Side-chain changes in a minibinder against a Streptomyces phosphotransferase family protein

The target is a Streptomyces protein of the aminoglycoside phosphotransferase family, or possibly one domain of it. Its site consists mostly of helices, bordered by a loop near the start of the chain.

Target sequence: MTVRGEGDGGGGGVFEAATGDGPPLPPADAEQRSREVRTALDGLLQIRRLTLGRGGDPKAVPADWERRQPVRAVALALESGGITPSSVDAAGARASTGYRVRAGERPGTAVVEWLGPPGSGAAREEAETLGACVPVLARLGWDALLYKGPRGRRFLEVEPTEPTGPA

The starting binder has 77 residues: SLSLNAEQLEELLEQVKKIDPAWAMAFISELVELVAAAPGSPDVERMKEALKEALRYQAENYPQFREEVEELLKMLG

Structure prediction before any mutation:
């Protein structure tokens, strides 16, 4: 644990995408998390730039390897756009309001939910906040549609935008 | 098909260090498969060396990947 930290310029913590099922982020770590998220997004966009053909927009579509990891890719897209992940405490209870990403039924797809503790108002705000996620996802090449499930809660189905390059 | 040259691959592998290491490992594995299958050339040999370096970085920094790294290194020769 202490190997990364004081006096060390190179060995920060391992970045993991925040899917909404992880522990709450301590407030003291917020600035570091923001830097890590920006670094990961920059890395993602440079990887897209280097792997797309000449003239491709790196923001327009996810790369093939991202589609094989849609939960991580969609979670990064949301967090980089300023959308806060949900969290779970040590007992497994919802600890904060925010997005939660899980795998969709088809390969390359994901589902985004808006979850929070009981009494938090998450269900009341979900239509508006999931709606705000749609353009955030679209800017990074993820198409999202809002649905209402059989229990009355809303969610996004997210799929990669298809490339429009030469056939 | 492999559309990158060795210099582009080296730059790509530097960016891969910035992302989730499990995600990075999956990406490196796919690149190893493509490069291992490519026709031999000086450019491909340079690519193989860059991938070996990236794999060693993963094994050195993330012990959970050491066995997978060993298998991928065998594919590169």
């Amino acid at each position: 644990m202490t190997v990364r930290g004081e006096g060390d310029g190179g060995g920060g913590g391992v970045f993991e995408a925040a899917t909404g099922d992880g522990p709450p982020l301590p407030p003291a770590d917020a600035e570091q998390r923001s830097r890590e998220v920006r670094t990961a997004l920059d890395g993602l966009l440079q990887i897209r730039r280097l792997t797309l053909g000449r003239g491709g927009d790196p923001k327009a579509v996810p790369a093939d390897w991202e589609r094989r990891q849609p939960v991580r890719a969609v979670a990064l897209a949301l967090e980089s756009g300023g959308i806060t992940p949900s969290s779970v405490d040590a007992a497994g209870a919802r600890a904060s309001t925010g997005y939660r990403v899980r795998a969709g039924e088809r390969p390359g797809t994901a589902v985004v939910e808006w979850l929070g503790p009981p009494g938090s108002g998450a269900a009341r705000e979900e239509a508006e906040t999931l709606g705000a996620c749609v353009p955030v996802l679209a800017r990074l090449g993820w198409d999202a549609l809002l649905y209402k499930g059989p229990r009355g809660r809303r969610f996004l189905e997210v799929e990669p935008t298809e490339p429009t390059g030469p056939a | 098909s492999l559309s990158l040259n060795a210099e582009q691959l080296e730059e790509l592998l530097e960016q891969v260090k910035k992302i989730d290491p499990a995600w990075a490992m999956a990406f490196i594995s796919e690149l190893v498969e493509l490069v291992a299958a490519a026709p031999g050339s000086p450019d491909v040999e340079r690519m193989k060396e860059a991938l070996k370096e990236a794999l060693r970085y993963q094994a050195e920094n993330y012990p959970q990947f050491r066995e997978e790294v060993e298998e991928l290194l065998k594919m590169l020769g």

The structures and binding effects described here may be plausible, but they are computed rather than measured. Each variant is made from, and compared with, the best design so far, called the reference.

The first variant changes phenylalanine 27 to valine in the binder's second helix, where the ring rests against target Ile47 and Trp65. The predicted effect on binding is neutral. Valine reaches the same two residues while the binder shifts position, suggesting that a smaller hydrophobic group can serve here. The starting design remains the reference.

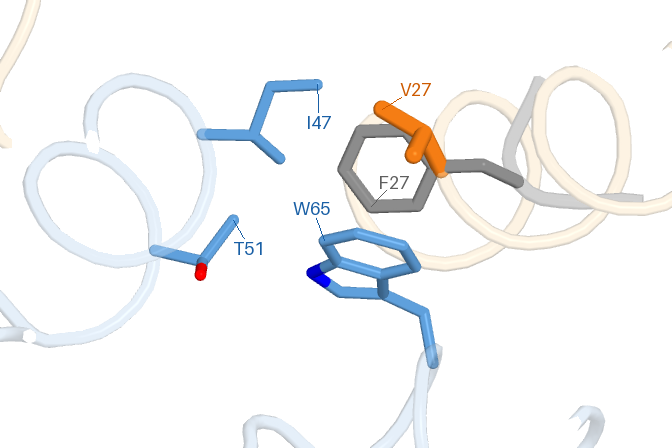
Phenylalanine 27 to valine, with the old side chain gray, the new one orange, and target Ile47, Thr51 and Trp65 blue. These views use one predicted model apiece and draw its polar contacts as dashes; the text goes by what most predictions agree on, which may be fewer bonds.

Aspartate 20 to lysine reverses the charge of a binder loop residue that touches target Glu16 and forms a salt bridge with target Arg72. Placed in the reference, it shifts predicted binding unfavorably. The complex cannot be modelled reliably, but lysine would presumably replace attraction to the arginine with repulsion.

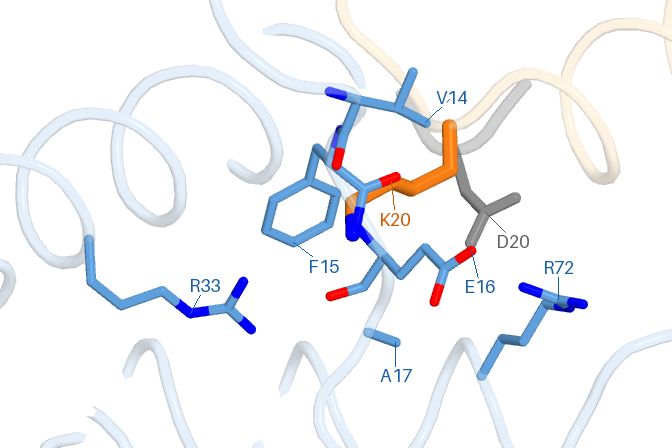
Aspartate 20 to lysine, overlaid on the reference pose near target Glu16, Ala17 and Arg72.

Alanine 22 to proline alters the beginning of the second helix, which grazes target Gln69 and Arg72. Computed binding deteriorates against the reference. No dependable pose emerges, though a second proline directly after binder Pro21 may constrain the backbone awkwardly.

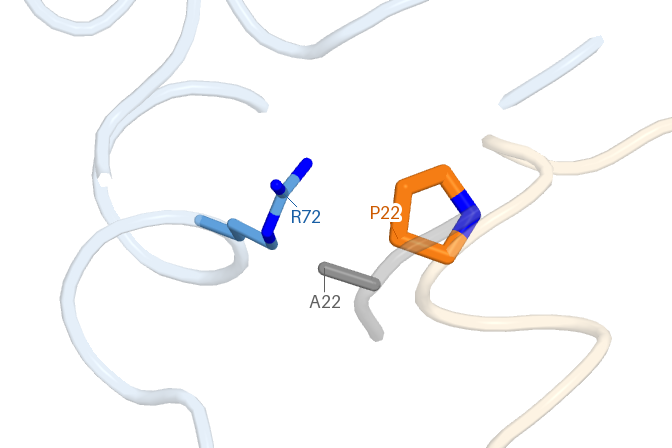
Alanine 22 to proline, beside target Arg72.

The next variant combines proline 42 to aspartate in the third helix, glutamine 64 to aspartate in the fourth, and glycine 77 to aspartate at the chain's end. None of the original residues has a steady partner on the target. All told, the variant is predicted to bind more weakly. Its placement is uncertain, and contacts do not explain the loss.

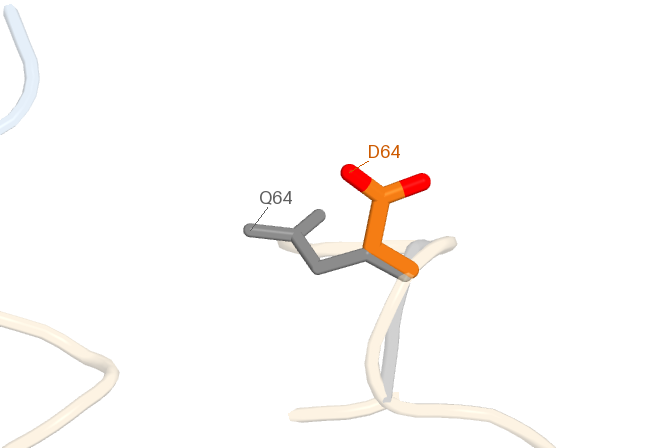
Glutamine 64 to aspartate, overlaid on the reference pose, with no target residue near enough to draw.

Tryptophan 23 to leucine shrinks a second-helix side chain lying among target Leu44, Trp65, Glu66, Gln69, Arg72 and Ala73. The prediction is strongly favorable, and this variant becomes the reference. Leucine keeps all these partners except Leu44. Binder Ile19 now reaches target Gly43 and Leu44, and binder Asp20 meets target Ala17, although two salt bridges elsewhere disappear. Leucine probably lets the neighboring loop seat more closely while still filling its own site.

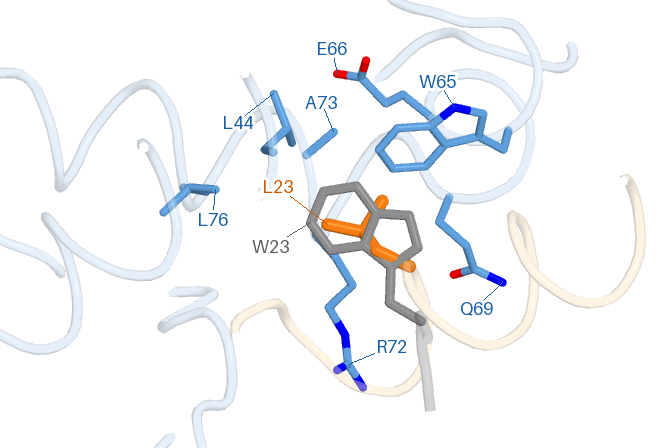
Tryptophan 23 to leucine, among target Leu44, Trp65, Glu66, Gln69, Arg72 and Ala73.

Leucine 12 to alanine trims a first-helix residue that leans on target Ile47 and Leu50. It shifts modelled binding favorably and is carried forward. Alanine only brushes those residues, while binder Leu4 gains contact with target Thr51 and some packing elsewhere lapses. Removing bulk may let the helix settle more comfortably.

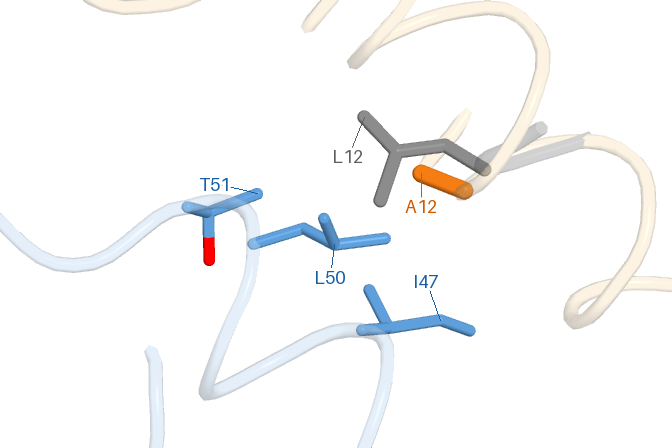
Leucine 12 to alanine, facing target Ile47, Leu50 and Thr51.

Alanine 12 to serine, isoleucine 19 to glutamate and phenylalanine 27 to glutamate come together. On the target, the alanine skims Ile47 and Leu50, the isoleucine fits against Ala40, Gly43, Leu44 and Trp65, and the phenylalanine meets Ile47, Thr51 and Trp65. Predicted binding deteriorates sharply. Binder Glu19 hydrogen bonds to the backbone of target Leu44 but loses Trp65, and binder Glu27 loses target Thr51. Pressing charges onto a nonpolar surface is the likely cost, though no single mutation can be blamed.

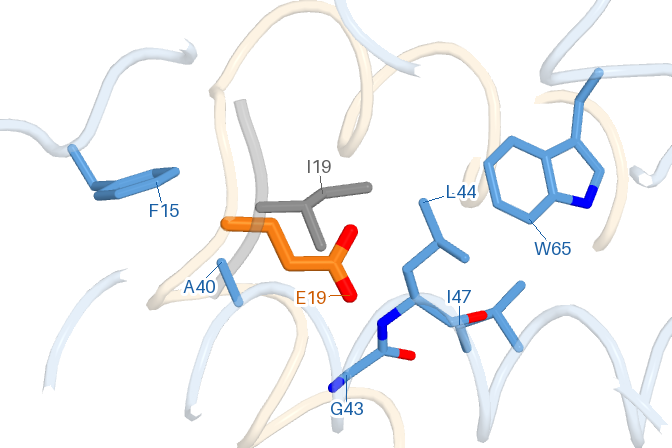
Isoleucine 19 to glutamate, near target Ala40, Gly43, Leu44 and Trp65.

Isoleucine 19 to methionine and phenylalanine 27 to valine revisit that nonpolar surface, joined by glutamate 30 to arginine at a second-helix position touching target Trp65. Altogether, this variant is expected to bind more weakly. Binder Arg30 forms a salt bridge with target Asp64, but methionine gives up target Ala40 and Gly43. The branched shape of isoleucine may fit better, although the three effects cannot be separated.

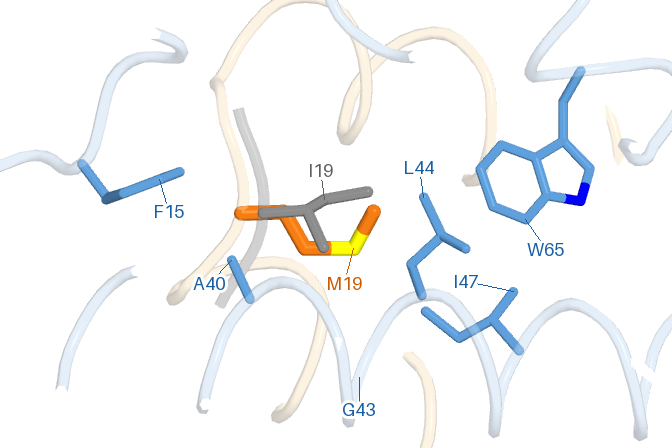
Isoleucine 19 to methionine, near target Ala40, Gly43, Leu44 and Trp65.

Another variant joins glutamate 11 to histidine, aspartate 20 to alanine and phenylalanine 27 to methionine. The glutamate, in the first helix, touches target Leu50, the aspartate bonds to target Arg72 and the Ala17 backbone, and the ring covers target Ile47, Thr51 and Trp65. The computed effect is strongly unfavorable. With no trustworthy structure, loss of the aspartate's polar bonds is only a plausible cause, consistent with the lysine result.

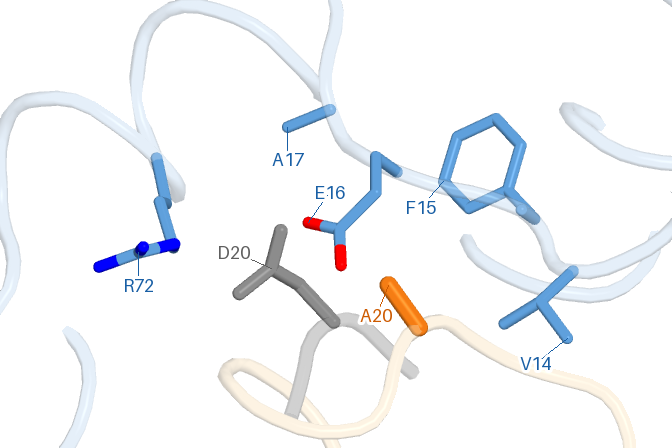
Aspartate 20 to alanine, near target Glu16, Ala17 and Arg72.

Lysine 18 to glutamine removes a charge at the end of the first helix, beside target Thr39. It shifts predicted binding unfavorably. Glutamine retains the contact, so packing offers no clear explanation.

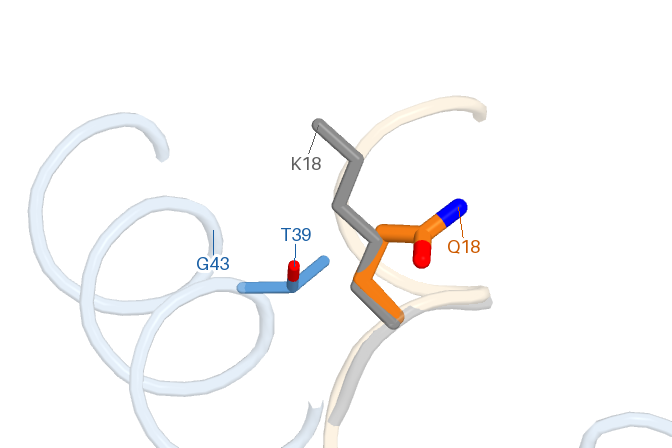
Lysine 18 to glutamine, beside target Thr39 and Gly43.

Valine 16 to alanine, leucine 31 to glutamine and tyrosine 62 to phenylalanine are made together. The first-helix valine touches target Ile47, the second-helix leucine has no lasting target contact, and the loop tyrosine meets target Val14. Modelled binding improves, and all three mutations enter the reference. Binder Ala16 only grazes target Ile47, which binder Ala12 now rests against, and binder Pro21 joins Phe62 on target Val14. A closer fit of the first helix is possible, but the credit belongs to the set.

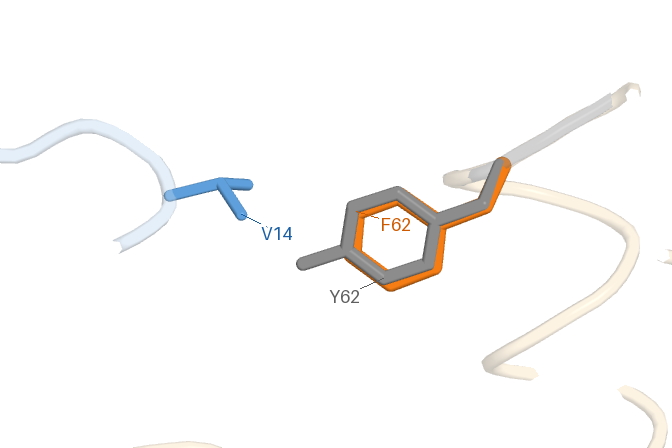
Tyrosine 62 to phenylalanine, beside target Val14.

Alanine 22 to methionine lengthens a side chain that now sits against target Gln69 and Arg72. Overall, the variant is predicted to bind about as well as the reference and is not retained. Methionine has the same partners, so its extra length appears to add little.

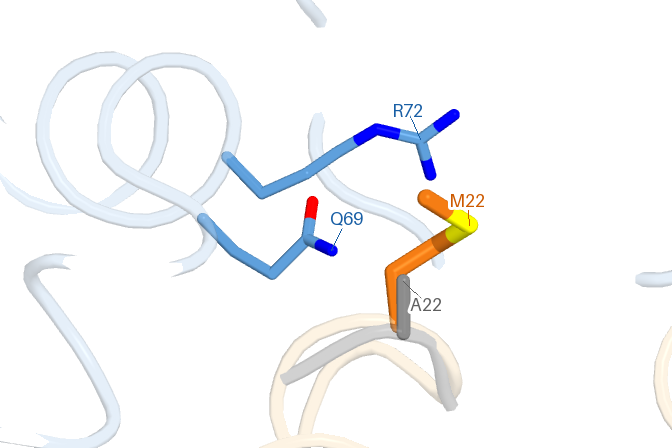
Alanine 22 to methionine, beside target Gln69 and Arg72.

Lysine 18 to arginine, isoleucine 19 to glutamate and leucine 23 to alanine make up the next variant. On the target, the lysine touches Thr39, the isoleucine lies against Ala40, Gly43, Leu44 and Trp65, and the leucine sits among Trp65, Glu66, Gln69, Arg72 and Ala73. The prediction is strongly unfavorable. Arginine keeps target Thr39, but glutamate loses target Gly43 and Trp65 despite bonding to the Leu44 backbone, and alanine only just reaches target Trp65, Gln69 and Arg72. A charge in nonpolar surroundings and an underfilled site may both contribute.

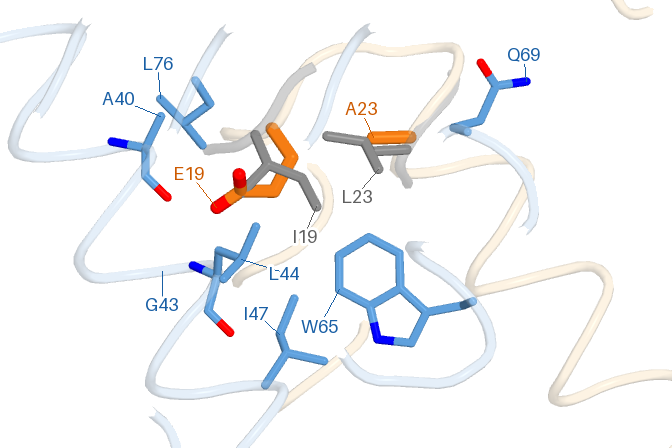
Isoleucine 19 to glutamate and leucine 23 to alanine, near target Ala40, Leu44, Trp65 and Gln69.

Alanine 22 to aspartate puts a charge where the methyl group meets target Gln69 and Arg72. Placed in the reference, it leaves predicted binding about where it was, and alanine stays. Aspartate adds a salt bridge to target Arg72, whose benefit may be offset by the cost of shedding water.

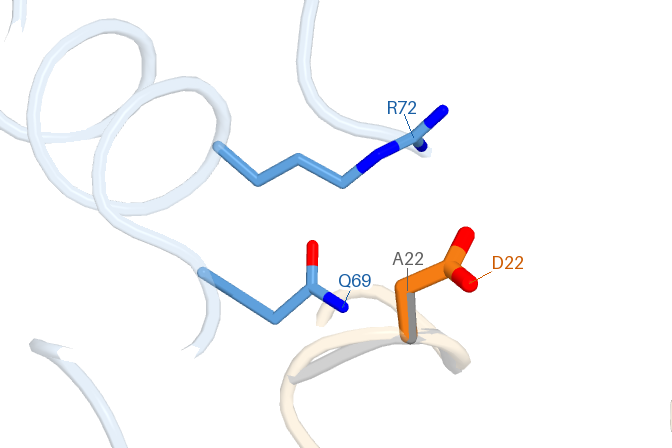
Alanine 22 to aspartate, beside target Gln69 and Arg72.

Phenylalanine 27 to valine is made again, now in the current reference, where the ring lies on target Ile47 and Trp65. Computed binding holds roughly steady, and phenylalanine is kept. Valine retains both partners, though some packing elsewhere is lost, including that of binder Ile19 on target Trp65. Either hydrophobic side chain appears adequate here.

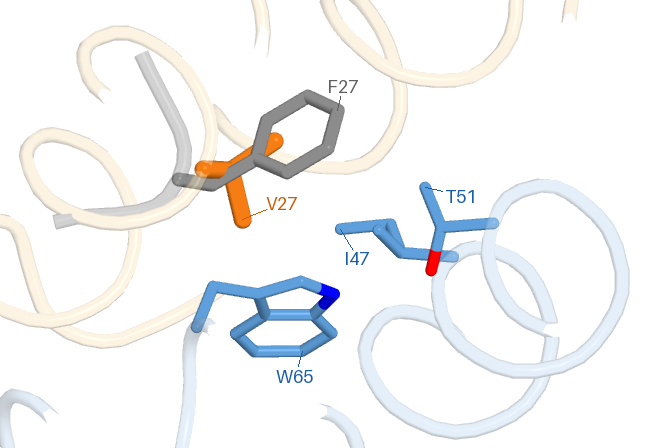
Phenylalanine 27 to valine, near target Ile47, Thr51 and Trp65.

The best design overall carries leucine 12 to alanine, valine 16 to alanine, tryptophan 23 to leucine, leucine 31 to glutamine and tyrosine 62 to phenylalanine. It is predicted to bind far better than the starting design, and its interface is modelled with confidence.

Final sequence: SLSLNAEQLEEALEQAKKIDPALAMAFISEQVELVAAAPGSPDVERMKEALKEALRYQAENFPQFREEVEELLKMLG

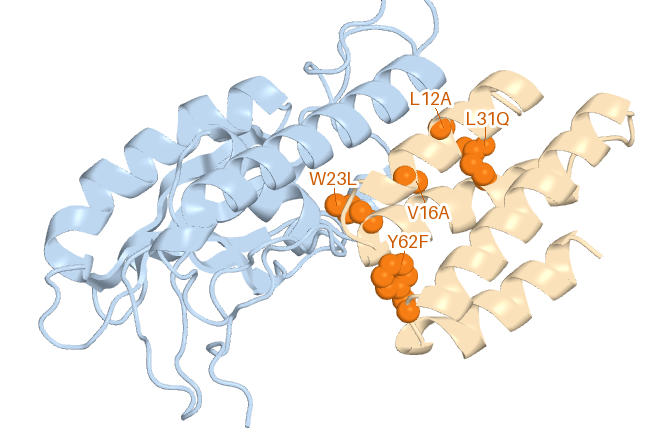
The whole final complex, with the target pale blue, the binder pale orange, and the side chains that differ from the start as orange spheres.

The predictions favor an interface centered on binder positions 19, 20 and 23. They prefer isoleucine at 19 against target Leu44 and Trp65, aspartate at 20 paired with target Arg72, and the medium-sized leucine over tryptophan at 23. Around this core, position 27 accepts phenylalanine or valine against target Ile47 and Trp65, position 12 does better with alanine than leucine, and position 18 does better with lysine than glutamine. Binder Ala16, Gln31 and Phe62 are supported only as a group, while position 22 tolerates alanine, methionine or aspartate. The predictions argue against a positive charge at 20 and proline at 22 and, on the evidence of combined mutations alone, against glutamate at 19 or 27 and alanine at 20 or 23.